Side-chain edits in a minibinder against the exodeoxyribonuclease 7 small subunit

The target was the exodeoxyribonuclease 7 small subunit: MSEKINFETNIKELEEIVAKLEKNDIPLDESLKLFERGVMLSAQCNKLLDEAEQKVNVLLKKDGEMVEQDFLMEDGE

The starting minibinder was: SNEIERAVERLKSPPEAEDARRAFGDKAEDLIEALENFGDAADDDDFEAAFEALDALEEIGEETGNAPFMRGLRAALLNYLLN

Backbone model:
Amino acid sequence: MSEKINFETNIKELEEIVAKLEKNDIPLDESLKLFERGVMLSAQCNKLLDEAEQKVNVLLKKDGEMVEQDFLMEDGE
Amino acid sequence: SNEIERAVERLKSPPEAEDARRAFGDKAEDLIEALENFGDAADDDDFEAAFEALDALEEIGEETGNAPFMRGLRAALLNYLLN
């Protein structure tokens, strides 16, 4: 499965967790478990962003400054 | 509360400690401390200290790019405090 799909799925689940927490209709223990799940999802998203940034930095070192206008259009891992 | 204490212990323990560090960077320990402080304050009915802890959590969210997520936690903890 593509890393792109995992990132989008993680962000969607994190947004759903935020909505559930703000709704105020679940017990504290369940809210804390949702929070901990959200921490894991945020950590995974940050890991994927770090990996994408590292790949872009490698490309910039190889091609100089020609890569910057396509900088954010490349698929990350 | 026992629920908050258990959550704090999980966030200090592998693998959740690594997730917390990746999610919040240098503020991960501050987050855990603020949550612990909120639990202690709520147990003592110390509403000023409880609100200070909630404010600290929200500030960490702003500083780490987690603002909507931390506002969600704040809302859940505030509901617990008032009910």

Every structure and binding outcome described here came from prediction, and none from measurement.

The first variant carried L73H, which was predicted to be about neutral for binding. Leu73, in the binder's fifth helix, packed against the target's Phe35, and histidine did the same, while binder Ala76 gained a contact with target Leu21. A flat imidazole can lie against an aromatic ring, which may explain the tolerance. The parent sequence was retained.

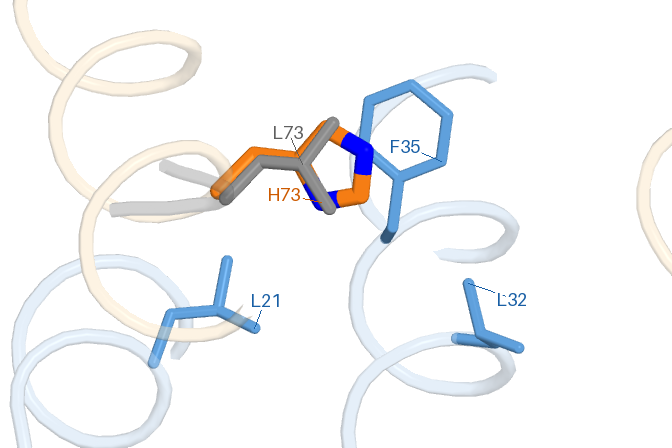
L73H beside target Leu21, Leu32 and Phe35, with the old side chain gray, the new one orange and target residues blue. These views use one predicted model apiece and draw its polar contacts as dashes; the discussion ignores those that don't recur across predictions.

With A20F and F69N together, predicted binding moved downward. In the second helix, Phe20 packed on target Val39, which alanine had only grazed. In the fifth, Phe69 had covered target Leu14, Val18, Phe35, Gly38 and Val39, and asparagine let go of both valines. A polar amide is a plausible liability on such a greasy patch, although neither edit was tried alone. Both were dropped.

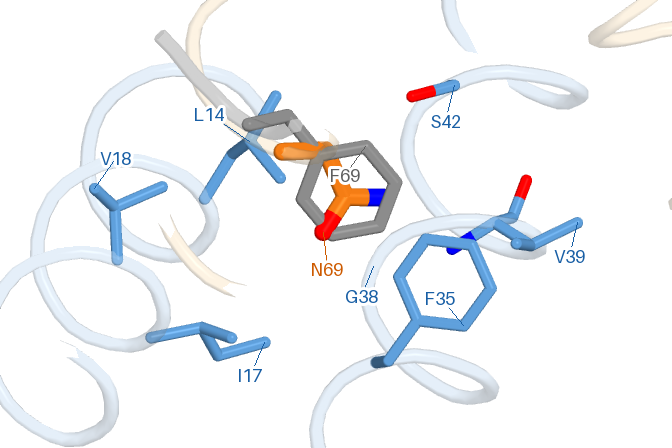
F69N among target Leu14, Val18, Phe35, Gly38 and Val39.

Judged against the parent sequence, the variant with S1I and L73M had a much looser modelled hold. Met73 still met target Phe35. At the binder's N-terminus, Ile1 lost serine's faint contact with target Leu28, and binder Glu3 also left that leucine. These small shifts did not explain so large a loss, and the pair was discarded.

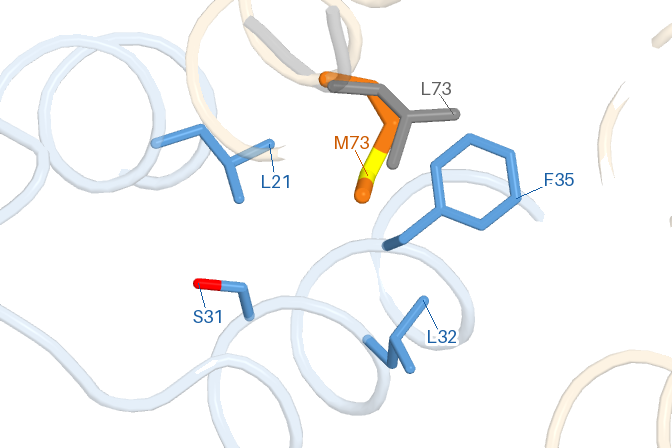
L73M near target Leu21, Leu32 and Phe35.

For G72L, the computed result was a large loss of binding. Gly72, in the fifth helix, lay just within reach of target Val18, Leu21 and Glu22, and with leucine there the binder could not be placed reliably. The helix probably passed too close to the target to admit a bulky side chain. Glycine stayed.

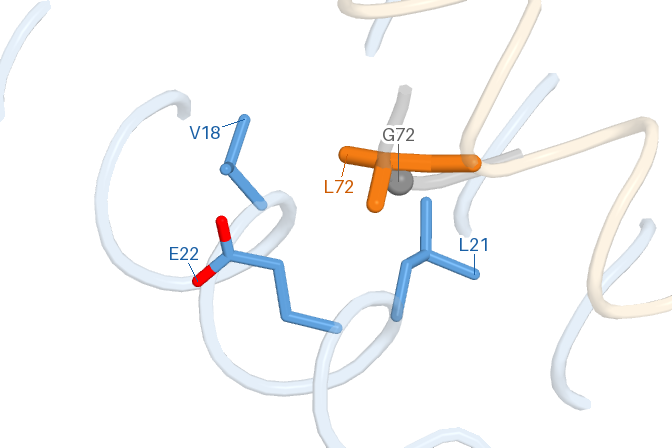
G72L facing target Val18, Leu21 and Glu22.

Combining S1D with G72F greatly weakened predicted affinity. No trustworthy complex emerged, so neither new side chain could be assigned contacts. The terminal aspartate may have contributed, but crowding by the ring at position 72 would agree with the leucine result. Neither edit was kept.

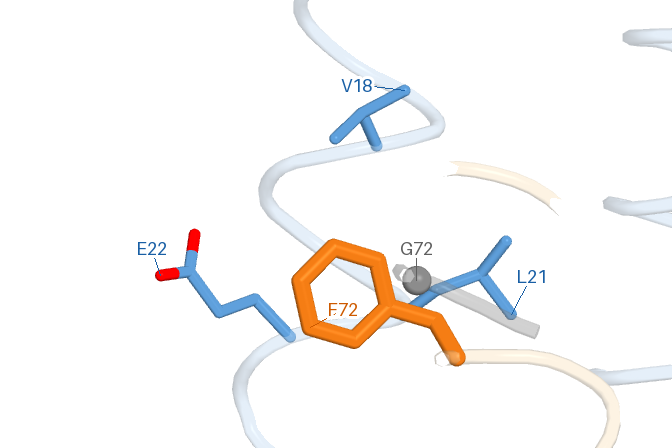
G72F facing target Val18, Leu21 and Glu22.

As far as predicted binding went, the pairing of A7K and R22Y was detrimental. Ala7, in the first helix, had packed on target Leu32; lysine instead reached Phe35 and formed a salt bridge with Glu36. In the second helix, Tyr22 preserved arginine's packing on target Ala43 and Lys47 and the backbone hydrogen bond to Asn46. Binder Met70 lost target Phe35, and binder Glu3 approached the like-charged target Asp29. The new salt bridge apparently did not repay these changes, and the variant was set aside.

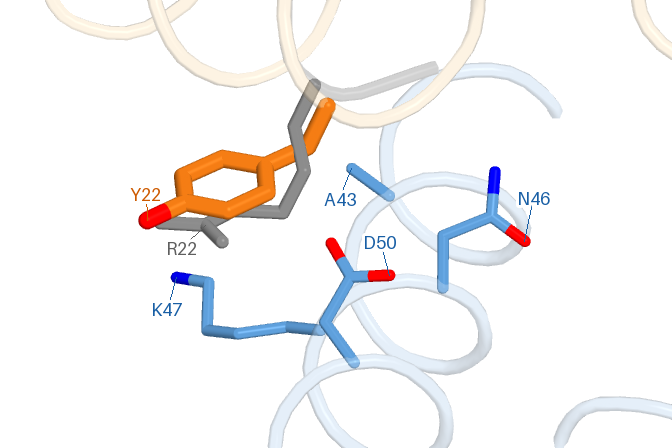
R22Y beside target Ala43, Asn46, Lys47 and Asp50.

Under S1D and L73I, the direction of predicted binding was downward. Asp1 had no lasting contact, whereas Ile73 kept target Phe35 and added Leu21. The contacts did not account for the decline. Isoleucine's β-branch suits a helix less well than leucine does, but its effect could not be separated from the aspartate's. The parent sequence stood.

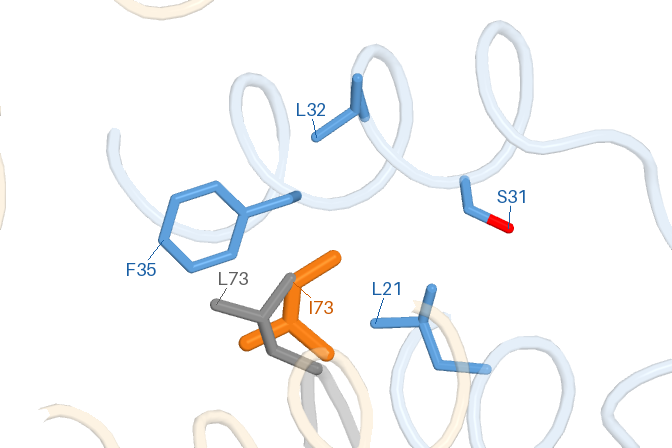
L73I near target Leu21, Leu32 and Phe35.

The variant with R22M and Y80F had a modelled hold neither clearly firmer nor looser than the parent's. Met22 kept target Ala43 and the backbone hydrogen bond to Asn46, packing on that asparagine in place of Lys47. Near the end of the fifth helix, Phe80 rested on target Leu28 as tyrosine had. Neither the arginine's charge nor the tyrosine's hydroxyl seemed essential, but the edits were not adopted.

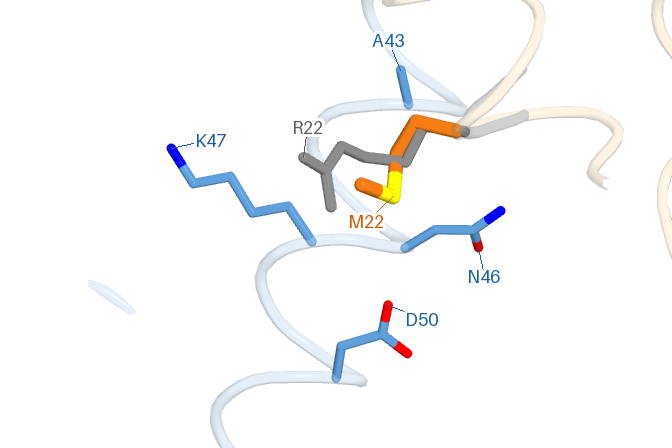
R22M beside target Ala43, Asn46, Lys47 and Asp50.

For E3Q, the computed result was approximate parity in binding. Glu3, in the first helix, packed on target Leu28 and Asp29. Glutamine kept both and added a hydrogen bond to the backbone of Asp29. Such a bond may yield little where water competes for the same groups. Glutamate was retained.

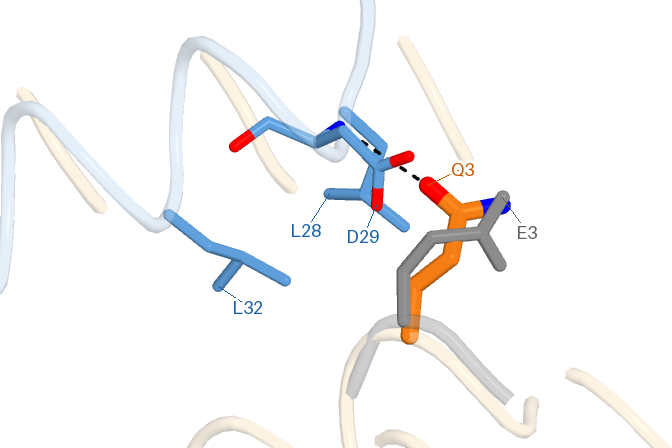
E3Q next to target Leu28, Asp29 and Leu32.

F24H sharply weakened predicted affinity. Phe24, in the second helix, packed on target Val39, which histidine scarcely reached, and binder Phe69 lost target Leu14. The smaller, more polar ring probably covered the valine poorly and unsettled neighbouring packing. The edit was rejected.

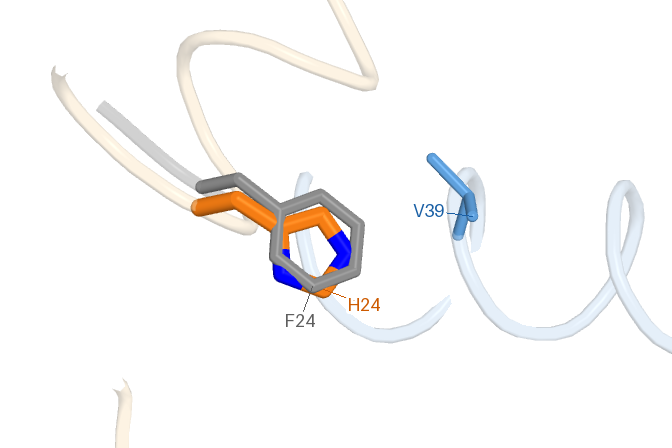
F24H opposite target Val39.

In terms of predicted binding, F69V with N79T was beneficial. Val69 retained only target Leu14 and Phe35 from the patch that phenylalanine had covered, but the adjacent binder Pro68 now packed on target Val18. Late in the fifth helix, Thr79 hydrogen-bonded to the target's loop residue Asn24, against which Asn79 had simply packed. Binder Arg10 and Leu11 also gained target Lys33 and Glu36, respectively. Either the new bond or a better seating of the helix could have helped. This variant became the parent sequence.

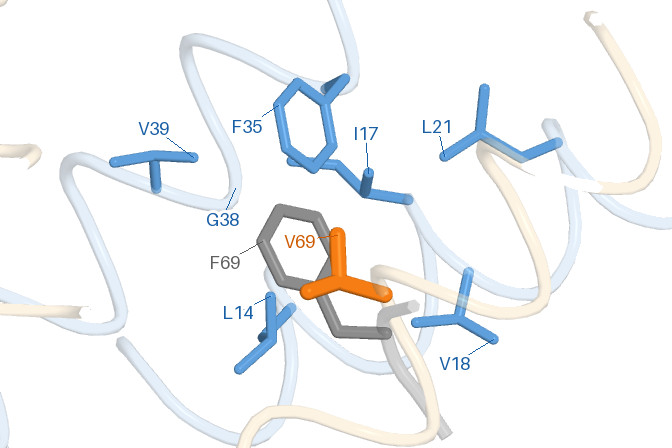
F69V among target Leu14, Val18, Phe35, Gly38 and Val39.

With V69A, predicted binding went down. Valine had packed on target Leu14 and Phe35, while alanine only skimmed Val18, Leu21 and Phe35. Binder Phe24 gained target Phe35, but binder Ala23 lost target Ser42. A methyl group was probably too small for this nonpolar site, and the edit was not carried forward.

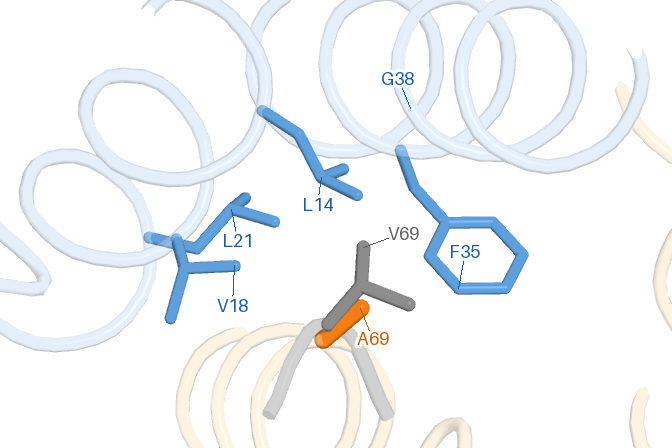
V69A near target Leu14, Val18, Leu21 and Phe35.

Compared with the parent, the L77P variant had a far looser predicted hold. Leu77 made only slight contact with target Leu28 and Leu32, yet its replacement left no dependable complex. Proline lacks the amide hydrogen that a helix needs, so distortion of the fifth helix was a likely cause. Leucine stayed.

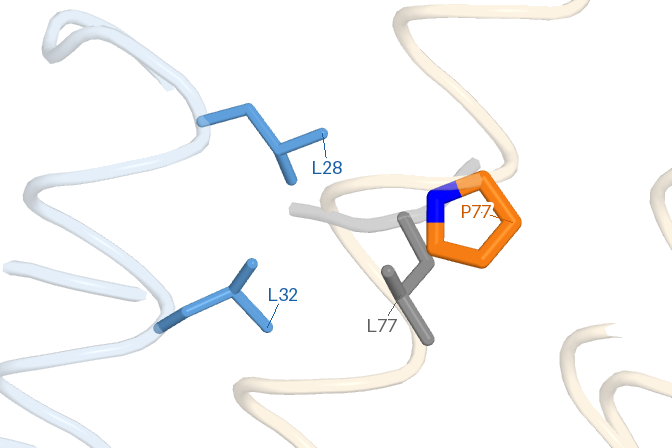
L77P near target Leu28 and Leu32, with the variant laid onto the parent's pose.

The computed result for L73K was a large loss of binding. Leucine had packed on target Phe35, and with lysine the binder's position became uncertain. Histidine's earlier acceptance suggested that some polarity was tolerable here, whereas a full charge was probably too costly to bury. The parent sequence was unchanged.

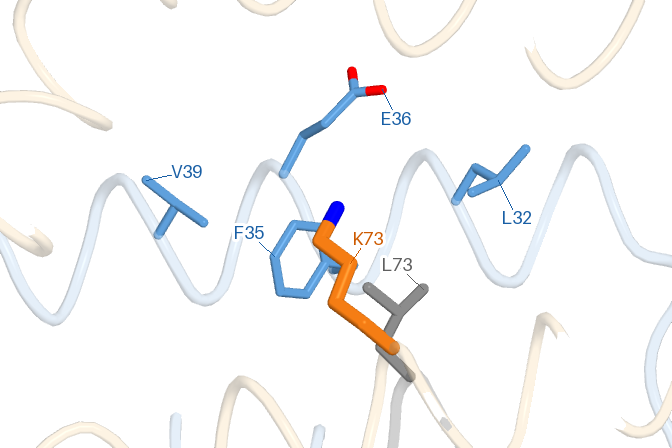
L73K near target Leu32, Phe35, Glu36 and Val39, with the variant laid onto the parent's pose.

D19G lowered predicted affinity. Asp19, in the second helix, packed on target Met40 and Ala43, while glycine merely brushed these and Val39. Binder Ala23 also lost target Ser42. Removing the side chain gave up packing and may have made the helix more flexible, so aspartate was kept.

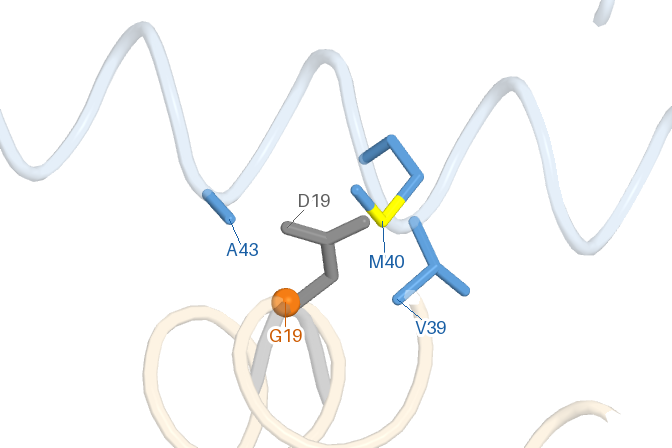
D19G opposite target Val39, Met40 and Ala43.

Where predicted binding was concerned, V69L was beneficial. Leucine kept valine's contacts with target Leu14 and Phe35 and extended to Gly38 and Val39. Its longer nonpolar side chain probably filled the space over the glycine, and leucine also favors a helical backbone more than valine does. The variant, still carrying Thr79, became the parent sequence.

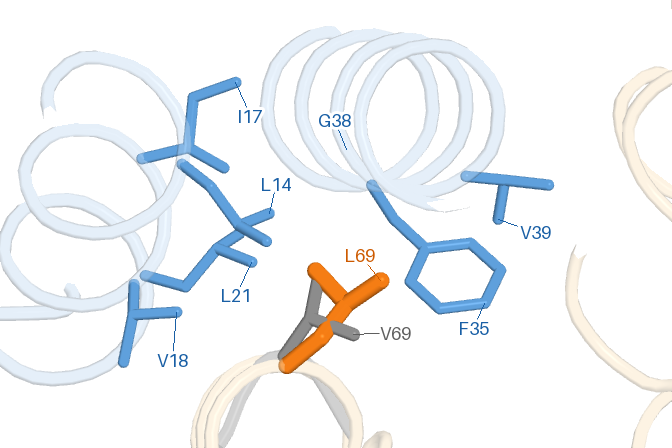
V69L among target Leu14, Val18, Phe35, Gly38 and Val39.

With L73W, predicted binding fell steeply. Tryptophan kept leucine's contact with target Phe35 and added Leu32, but binder Leu31, in the third helix, lost Phe35. Binder Arg10 and Leu11 lost their packing on target Lys33 and Glu36. The large indole appeared to gain its contact by displacing other parts of the binder, and it was not kept.

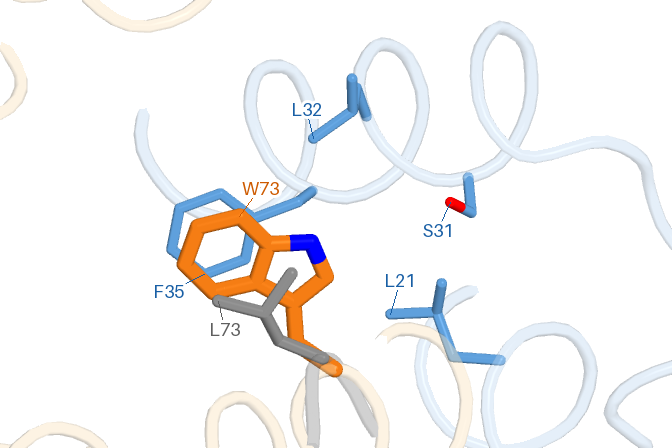
L73W near target Leu21, Leu32 and Phe35.

Relative to the parent, the variant with L11N and R71Y had a much looser modelled hold. Leu11 had packed on target Glu36, whereas asparagine made only glancing contacts there and nearby. Tyr71, in the fifth helix, gave up arginine's salt bridge with target Glu22 and found no stable partner. Binder Glu3 also lost target Leu28 and Asp29. Weaker first-helix packing or the missing charge pair could have been responsible, and both edits were dropped.

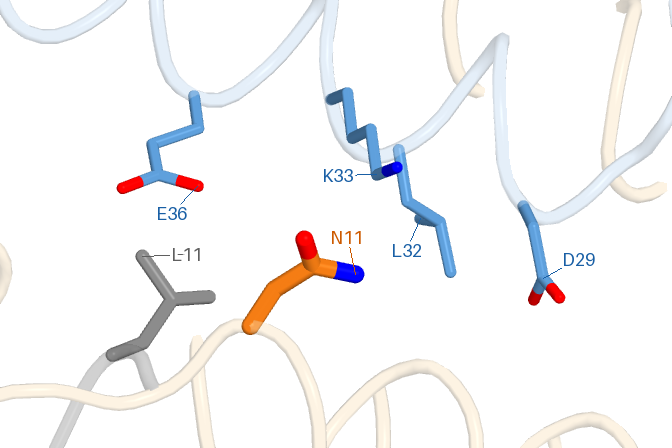
L11N near target Asp29, Leu32, Lys33 and Glu36, with the parent laid onto the variant's pose.

For R22K with F24L, the computed result was a large loss of binding. Lys22 held none of arginine's contacts with target Ala43, Asn46 and Lys47, although Leu24 still packed on Val39. Binder Arg10 and Leu11 lost their packing on target Glu36, and Arg10 lay near the like-charged target Lys33. These chemically conservative edits seemed together to shift the binder, though their shares were unknown. Neither was kept.

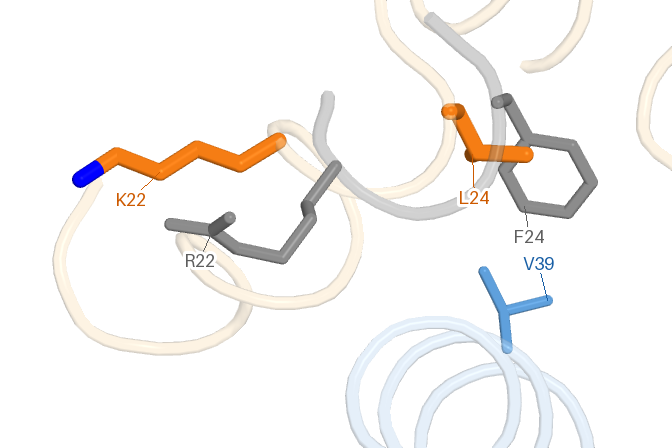
R22K and F24L with target Val39, the parent laid onto the variant's pose.

The best design carried F69L and N79T. It was predicted to bind far better than the starting minibinder, through a confidently modelled interface.

Its sequence was: SNEIERAVERLKSPPEAEDARRAFGDKAEDLIEALENFGDAADDDDFEAAFEALDALEEIGEETGNAPLMRGLRAALLTYLLN

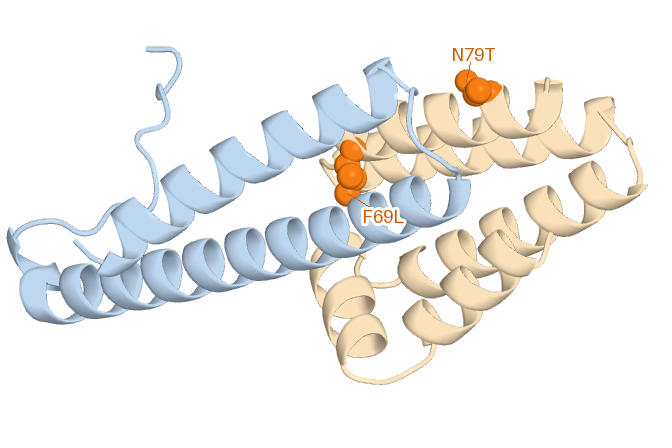
The final complex, with the target pale blue, the binder pale orange and the side chains that differ from the start as orange spheres.

The predictions favored well-fitted nonpolar packing around the target's Phe35 and Val39, supplied by binder Phe24, Leu31, Leu69, Met70 and Leu73. At binder position 69, leucine did better than valine, and valine better than alanine. Position 73 suited leucine and tolerated histidine, while position 24 did best with phenylalanine. Binder Ile4, Ala7 and Tyr80 extended the nonpolar surface over target Leu28 and Leu32.

Around this core, the favored design paired binder Arg10 with target Glu36 and binder Arg71 with target Glu22. It hydrogen-bonded binder Asn66 to target Ser42, binder Thr79 to target Asn24 and binder Arg22 to target Asn46, and packed binder Asp19 on target Met40 and Ala43. The individual worth of the polar bonds remained untested.

The predictions argued against bulk in place of binder Gly72, lysine or tryptophan at position 73, histidine at 24, proline at 77 and glycine at 19. They favored added contacts that left the surrounding packing intact.